The target was bacterial phosphoheptose isomerase.

Target sequence: MKESACAAVDTLIARYPALEPCGGDIRAAIEALVLCYRTGGKLIVCGNGGSASDAEHIVGELMKGFLLPRHLGEDMLDKLHAVCDVTDPKTVDYFMQNLQGALPAISLPSQLAISTAFSNDQAPDLTFAQQVLGLGKQGDVLLGITTSGNSKNVLYAFRMAQALGLTPIALTGASGGKCVSGGYADITIKAPAEETYKIQEYHLPIYHTLCIAVEEEFFGAE

Starting minibinder sequence: SGYFEELGAARQELKDLQVELARAARRGVPPEEFDRVYRRVERRAREVRRALREAARRWGPSKFIDAYLAIAERLLAKARILYERQMR

The predicted pose of the binder on its target:
Amino acid sequence: MKESACAAVDTLIARYPALEPCGGDIRAAIEALVLCYRTGGKLIVCGNGGSASDAEHIVGELMKGFLLPRHLGEDMLDKLHAVCDVTDPKTVDYFMQNLQGALPAISLPSQLAISTAFSNDQAPDLTFAQQVLGLGKQGDVLLGITTSGNSKNVLYAFRMAQALGLTPIALTGASGGKCVSGGYADITIKAPAEETYKIQEYHLPIYHTLCIAVEEEFFGAE
Amino acid sequence: SGYFEELGAARQELKDLQVELARAARRGVPPEEFDRVYRRVERRAREVRRALREAARRWGPSKFIDAYLAIAERLLAKARILYERQMR
């Protein structure tokens, strides 16, 4: 990994010394995401309540520029010219000037149609697992955000991820819950708090760091 | 770099071995076929474990490598349990 991507975790710990004990797990999560994107995979994120909002936030930081310019490259320019009218150069220019390179990511809590239909017709606690079944491909990462470590719909999503060959990563509170004790995740980042809102306060700088480091790896200077 | 290519290959092989073992156990293959599957899985999982330990020596300690080592160890343990059941 680039030195600037590695430095993101050091910067986090300098600002939040309480996070030092999970620094190794944060680095491992970044490495898993880098491997995922190097092999053409995507990040899938799930969580409930405030953690559903966190999932949407993470997707927003990955799917367009966060802290770095993410200019589209020559390959995309060639592809756009292949399909756009040669007499209208303004459309290609508009795309190249305004679109930004994306790191593929999707948030499961924001999928209203499948969530409501499956909850009404089948099983509410399998709505995330059903979406992992439909969207997940071997080599993808599933990030499950569960402050208790015990949210049943997140744990079921992790089992589906394991069956399909995704890398399950948990973002939890201090105990890690069943994410650790039940072997549901390959990597668990345990925020050092017990109360839900305090856990979520730590989750924010942690997942910002994940997004920063991955952005630096793929869009940062050599 | 070689780091991510080696880890990706290790991950893929461990997953393939997990599925191969589980399939043989679930489908109730003949004892001699299960013995061949077990021996192949056990040998390959140990080779992957060795490669991961070498990667840790080459690039330094990493919780990312540790996660894959844990997967390899669980695969070896599960394979032994299933083999002992087959031989009962």

The structures here were computed rather than measured, so every effect on binding is a prediction.

## Candidate 1: F4W and F64V

Substituting F4W and F64V in the starting binder gave a far lower predicted affinity. F4, on the binder's first helix, had nestled among target residues M1, E31, V34, L35 and R38. F64, on its third helix, had covered the target's A28, E31, A32 and L35. The candidate could not be placed reliably on the target. Tryptophan may have been too bulky or valine too short, but their effects could not be separated.

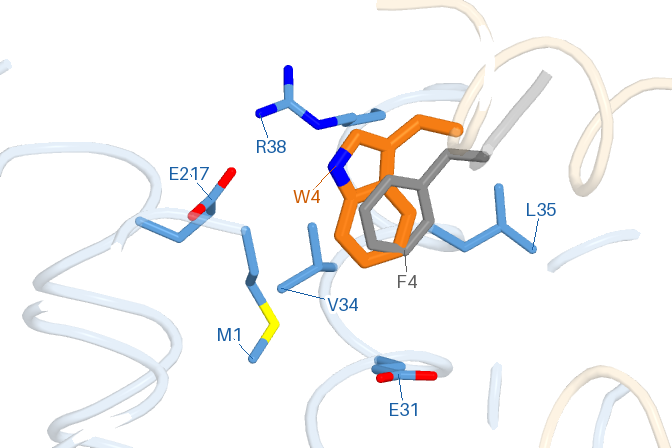
F4W is shown with the old side chain in gray, the new one in orange, and target residues including E31, V34, L35 and R38 in blue. These views use one predicted model apiece and draw its polar contacts as dashes; the text counts only contacts that most of the models share.

## Candidate 2: Y3F and F64A

Y3F with F64A had a strongly negative predicted effect. Y3, on the binder's first helix, had leaned against target E31 and formed a hydrogen bond with it. Phenylalanine lacks tyrosine's hydroxyl, while alanine at binder position 64 keeps little of the original nonpolar surface. Either loss could have mattered, though the modeled complex was too uncertain to show new contacts.

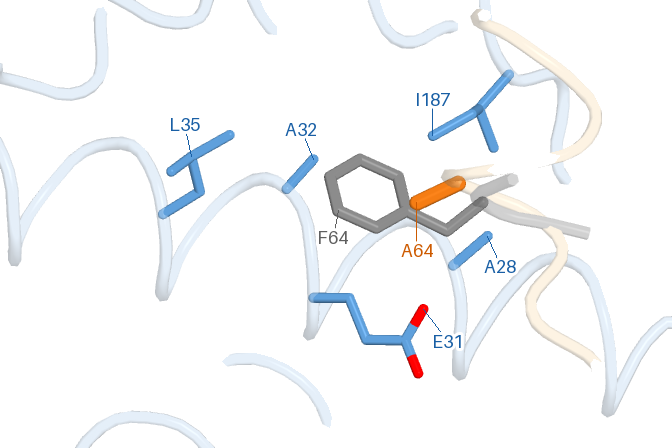
F64A is shown beside target residues A28, E31, A32, L35 and I187.

## Candidate 3: G8A and F64L

With G8A and F64L, predicted affinity was higher, and this candidate became the working design. Binder L64 still met target A28, E31 and A32 but no longer reached L35. On the first helix, A8 grazed target L35, as glycine had, and also T39. Binder K63 and A67 gained packing against target D25 and D186, respectively. Leucine may have let the third helix settle closer, and alanine generally stabilizes helices better than glycine, but neither substitution was tested alone.

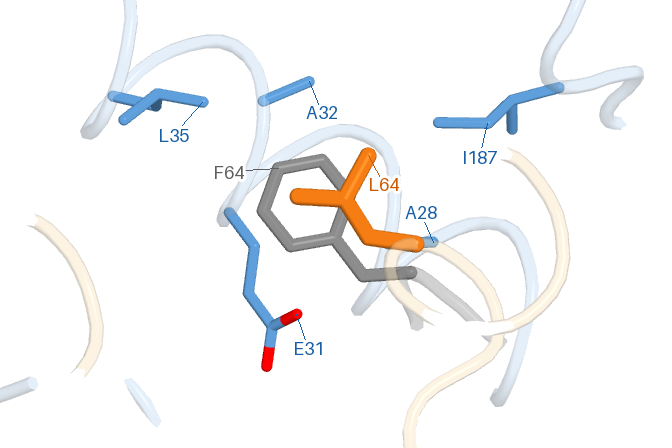
F64L is shown with target residues A28, E31, A32, L35 and I187.

## Candidate 4: K15F

The predicted effect of K15F was positive, and it was carried forward. On the binder's first helix, lysine had donated hydrogen bonds to the backbone of target Q162 and A163 and touched G165. Phenylalanine gave up those bonds and lay across target Q138, A163, L164 and G165. Exposed hydrogen bonds must compete with water, so covering this patch with a broad ring was plausibly the better trade.

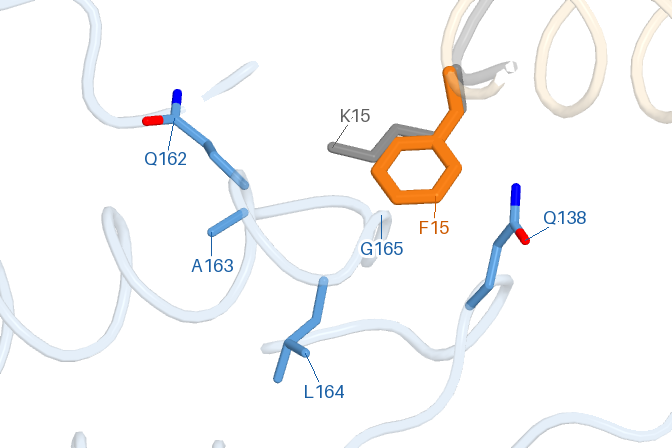
K15F is shown near target Q138 and Q162 through G165.

## Candidate 5: F15L

F15L was expected to make a much weaker binder. Leucine retained contact with target Q138 and G165 but lost A163 and L164. Elsewhere, binder L7 left target L35, while binder R11 gained hydrogen bonds to target T167 and the G165 backbone. Being nonpolar was apparently not enough at position 15, where the reach and flat face of the ring seemed to matter.

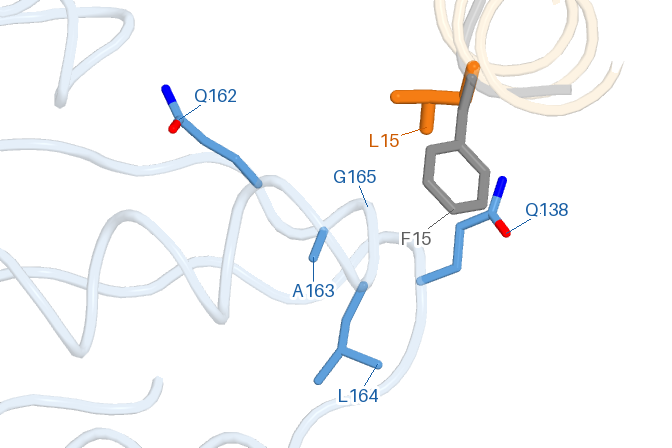
F15L is shown against target Q138, Q162, A163, L164 and G165.

## Candidate 6: Y68T and I71T

Pairing Y68T with I71T on the third helix left predicted affinity far lower. Binder Y68 had rested against target L35, and binder I71 had only brushed target D186. Neither threonine held a lasting contact. Threonine is short and less suited to helices, so lost coverage of L35 and a less stable helix were both possible causes.

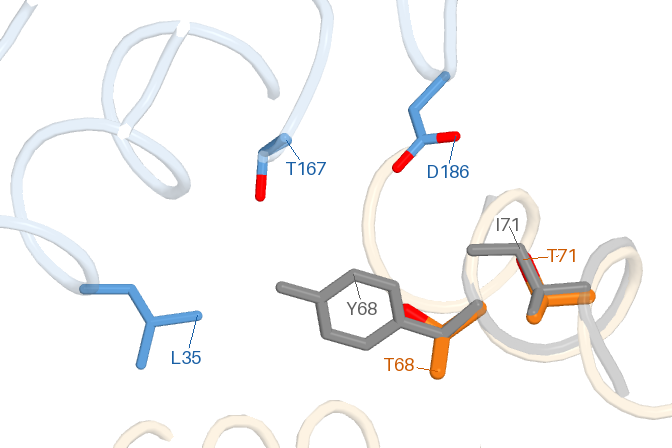
Y68T and I71T are shown with target residues L35, T167 and D186.

## Candidate 7: Y3M and K63M

Together, Y3M and K63M had a large negative predicted effect. Binder Y3 had supplied a hydrogen bond to target E31, while binder K63 had lain along target G24 and D25, forming a salt bridge with the latter. Methionine has neither a hydroxyl nor a charge, so both polar links were presumably lost, although no dependable bound arrangement emerged to confirm it.

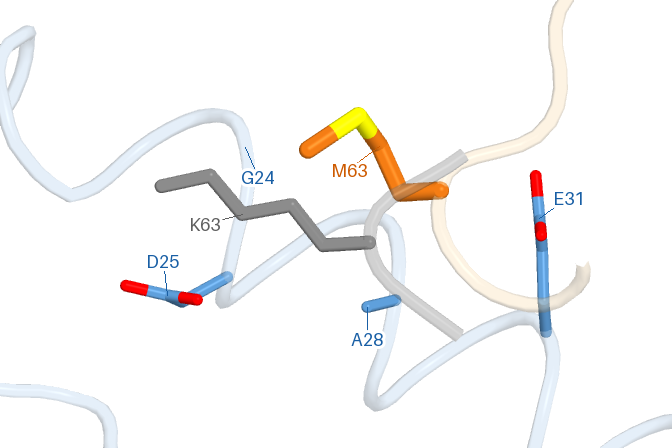
K63M is shown near target residues G24, D25, A28 and E31.

## Candidate 8: L7F and K63Y

The candidate carrying L7F and K63Y was expected to be a far weaker binder. On the first helix, F7 contacted target L35 as leucine had. Binder Y63 met target G24, R27 and A28, but the salt bridge to D25 was gone. Binder Y3 also lost target E31, and binder F4 lost target M1. The missing charge or a disturbed first helix could have outweighed the contacts gained along the third.

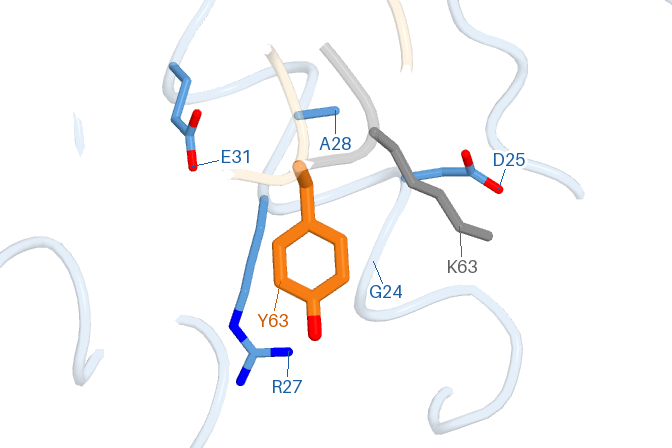
K63Y is shown among target residues G24, D25, R27, A28 and E31.

## Candidate 9: A22G

Predicted affinity was higher with A22G, which joined the working design. Neither alanine nor glycine at this first-helix position made a persistent contact with the target. One turn away, however, binder Q18 gained a hydrogen bond to the backbone of target Q162. Glycine may have allowed a small adjustment of the helix, but direct contacts did not explain the gain.

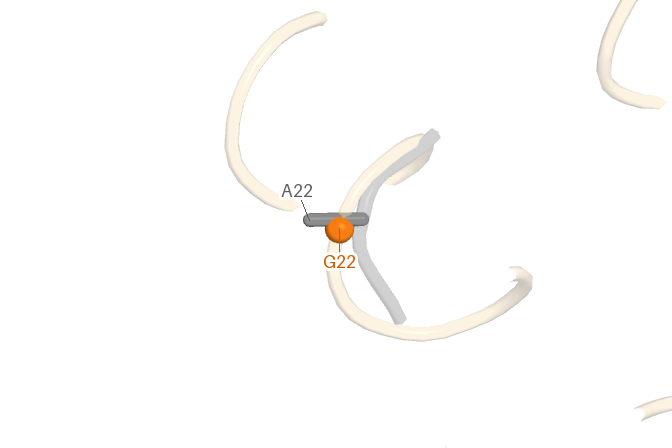
A22G is shown with no target residue close enough to be drawn.

## Candidate 10: F4M and Y68E

For F4M with Y68E, the predicted effect was strongly negative. Binder M4 kept most of phenylalanine's neighbors but missed target R38. Binder E68 gave up tyrosine's contact with target L35 and put a negative charge near target D186, where repulsion was likely. Hydrogen bonds from binder R11, Q18 and S62 also disappeared, though R11 found another. Neither substitution could be blamed alone.

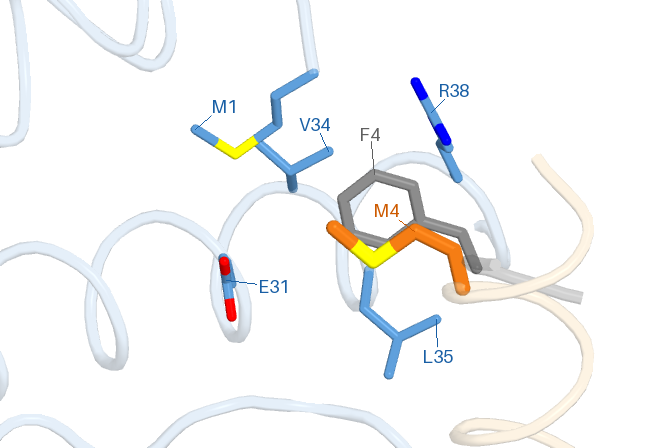
F4M is shown with target residues M1, E31, V34, L35 and R38.

## Candidate 11: Y68N

Y68N alone gave a much lower predicted affinity. Asparagine made no stable contact where tyrosine had reached target L35. Binder R11 shifted from target L35 and T39 toward T167 and D186, and binder S62 lost its hydrogen bond to target E31. This suggested that position 68 needed a large side chain to cover L35, consistent with the threonine and glutamate candidates.

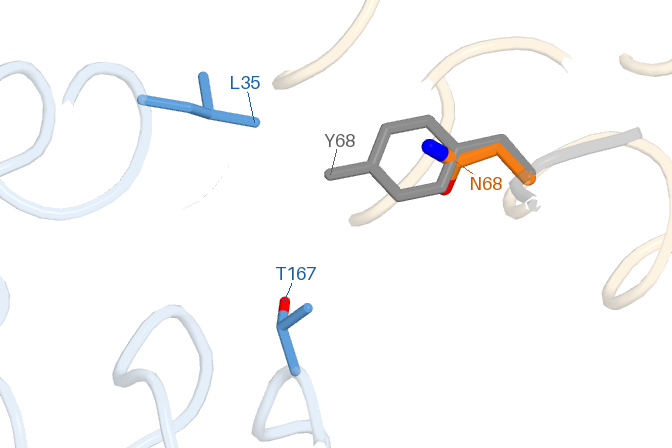
Y68N is shown beside target residues L35 and T167.

## Candidate 12: A8V

A8V was expected to yield a weaker binder. Valine pressed against target L35 and T39, which alanine had only skimmed. Meanwhile, binder R11 lost its packing with L35 and its hydrogen bond to T39, and binder Q12 lost its bond to target Q138. The branched side chain probably gained contact by crowding out its neighbors.

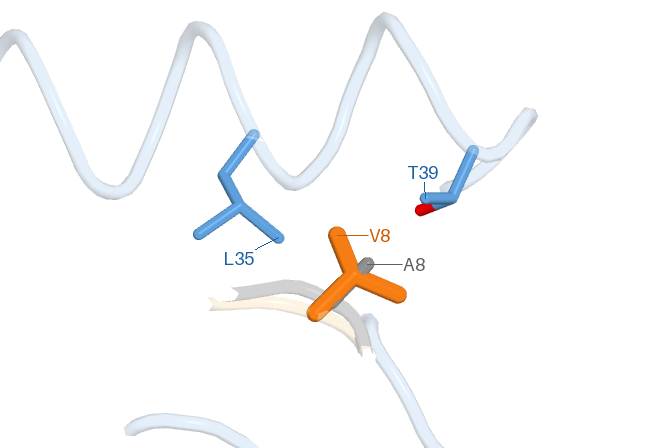
A8V is shown next to target residues L35 and T39.

## Candidate 13: A67I

The predicted effect of A67I, on the third helix, was negative. Isoleucine kept alanine's contact with target D186 and extended to I187. However, binder S62 lost its hydrogen bond to target E31, and binder L64 parted from target A28. Despite some new packing elsewhere, the added bulk may have nudged the start of this helix out of position.

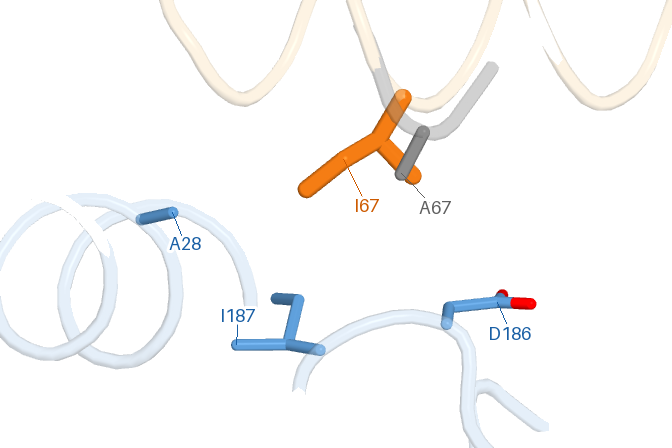
A67I is shown with target residues A28, D186 and I187.

## Candidate 14: K63R and L64D

Predicted affinity was far lower after K63R and L64D, and the binder's placement became uncertain. Arginine could in principle have preserved lysine's salt bridge with target D25. Aspartate, by contrast, brought a negative charge to where leucine had met target A28, A32 and the acidic E31. Chemistry made L64D the likelier cause, but the pair did not establish that.

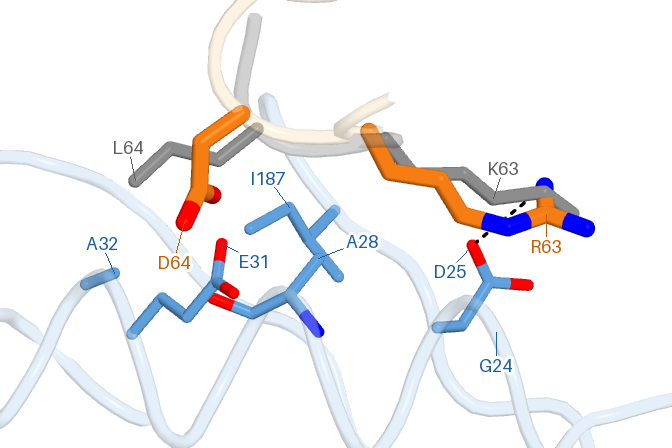
L64D and K63R are shown with target residues including D25, A28, E31 and A32.

## Candidate 15: K63A

On its own, K63A had a large negative predicted effect. Alanine touched target G24 and A28 but could not pair with D25. Farther away, binder R11 and Y68 both lost target L35. The lysine salt bridge may therefore have helped to align the wider interface, a reading that also fitted the uncharged methionine and tyrosine tried here.

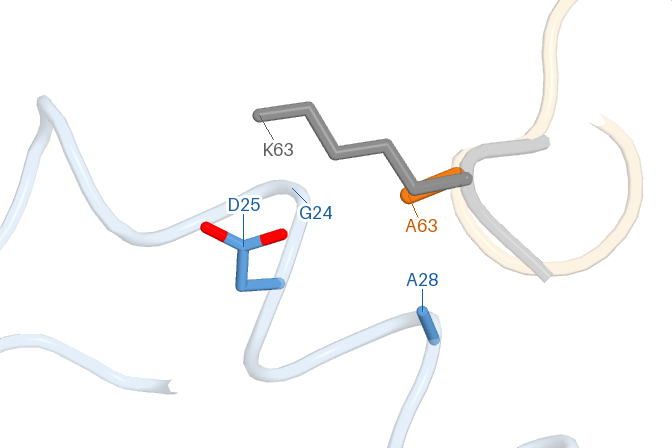
K63A is shown near target residues G24, D25 and A28.

## Candidate 16: L7M

L7M left predicted affinity about the same and was not carried forward. Binder L7 made only glancing contact with target L35 in the working design, whereas methionine lay more fully against it. The extra contact may have added little because binder F4, R11 and Y68 already surrounded that residue.

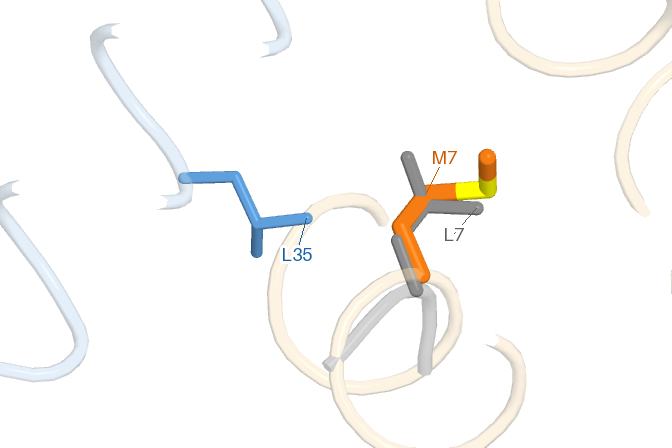
L7M is shown beside target residue L35.

## Candidate 17: E5D

The predicted effect of E5D was essentially neutral, so the working design kept E5. Both acidic side chains formed a salt bridge from the first helix to target R38, which suggested that this pairing tolerated a shorter reach.

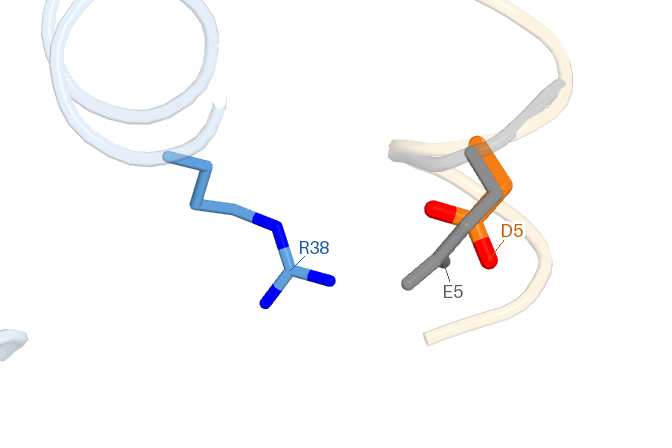
E5D is shown with target residue R38.

## The final design and what the predictions favored

Candidate 9 was the best design overall. It carried G8A, F64L, K15F and A22G, and its predicted affinity was far higher than that of the starting binder, with a confidently modeled interface.

Final sequence: SGYFEELAAARQELFDLQVELGRAARRGVPPEEFDRVYRRVERRAREVRRALREAARRWGPSKLIDAYLAIAERLLAKARILYERQMR

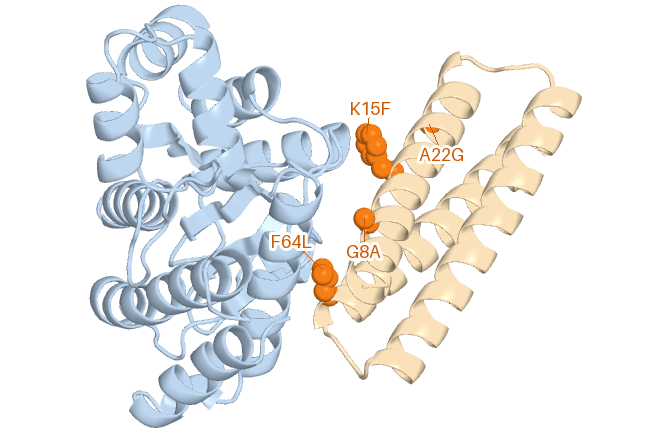
The whole final complex is shown with the target in pale blue, the binder in pale orange, and side chains that differ from the start as orange spheres.

The predictions favored a binder that covered the target helix from A28 to R38 with well-fitted, largely nonpolar side chains: phenylalanine at position 4, leucine at 64 and tyrosine at 68. They also favored an aromatic ring at binder position 15, over target Q138, L164 and G165, and a positively charged lysine at 63, opposite target D25.

Polar contacts surrounded these anchors. Binder Y3 and S62 formed hydrogen bonds with target E31, and either acidic residue at binder position 5 paired with target R38. Binder R11, Q12 and Q18 reached target T39, Q138 and the Q162 backbone, respectively, although those binder residues were never substituted.

Small residues were preferred at binder positions 8, 22 and 67, while leucine and methionine served about equally at 7. The predictions argued against adding branched bulk at 8 or 67, replacing the rings at 15 or 68 with smaller side chains, and removing the charge at 63. With less certainty, because the evidence came from paired substitutions, they also discouraged altering Y3 or F4, shrinking position 64 below leucine, and placing acidic residues at 64 or 68, near the target's E31 and D186.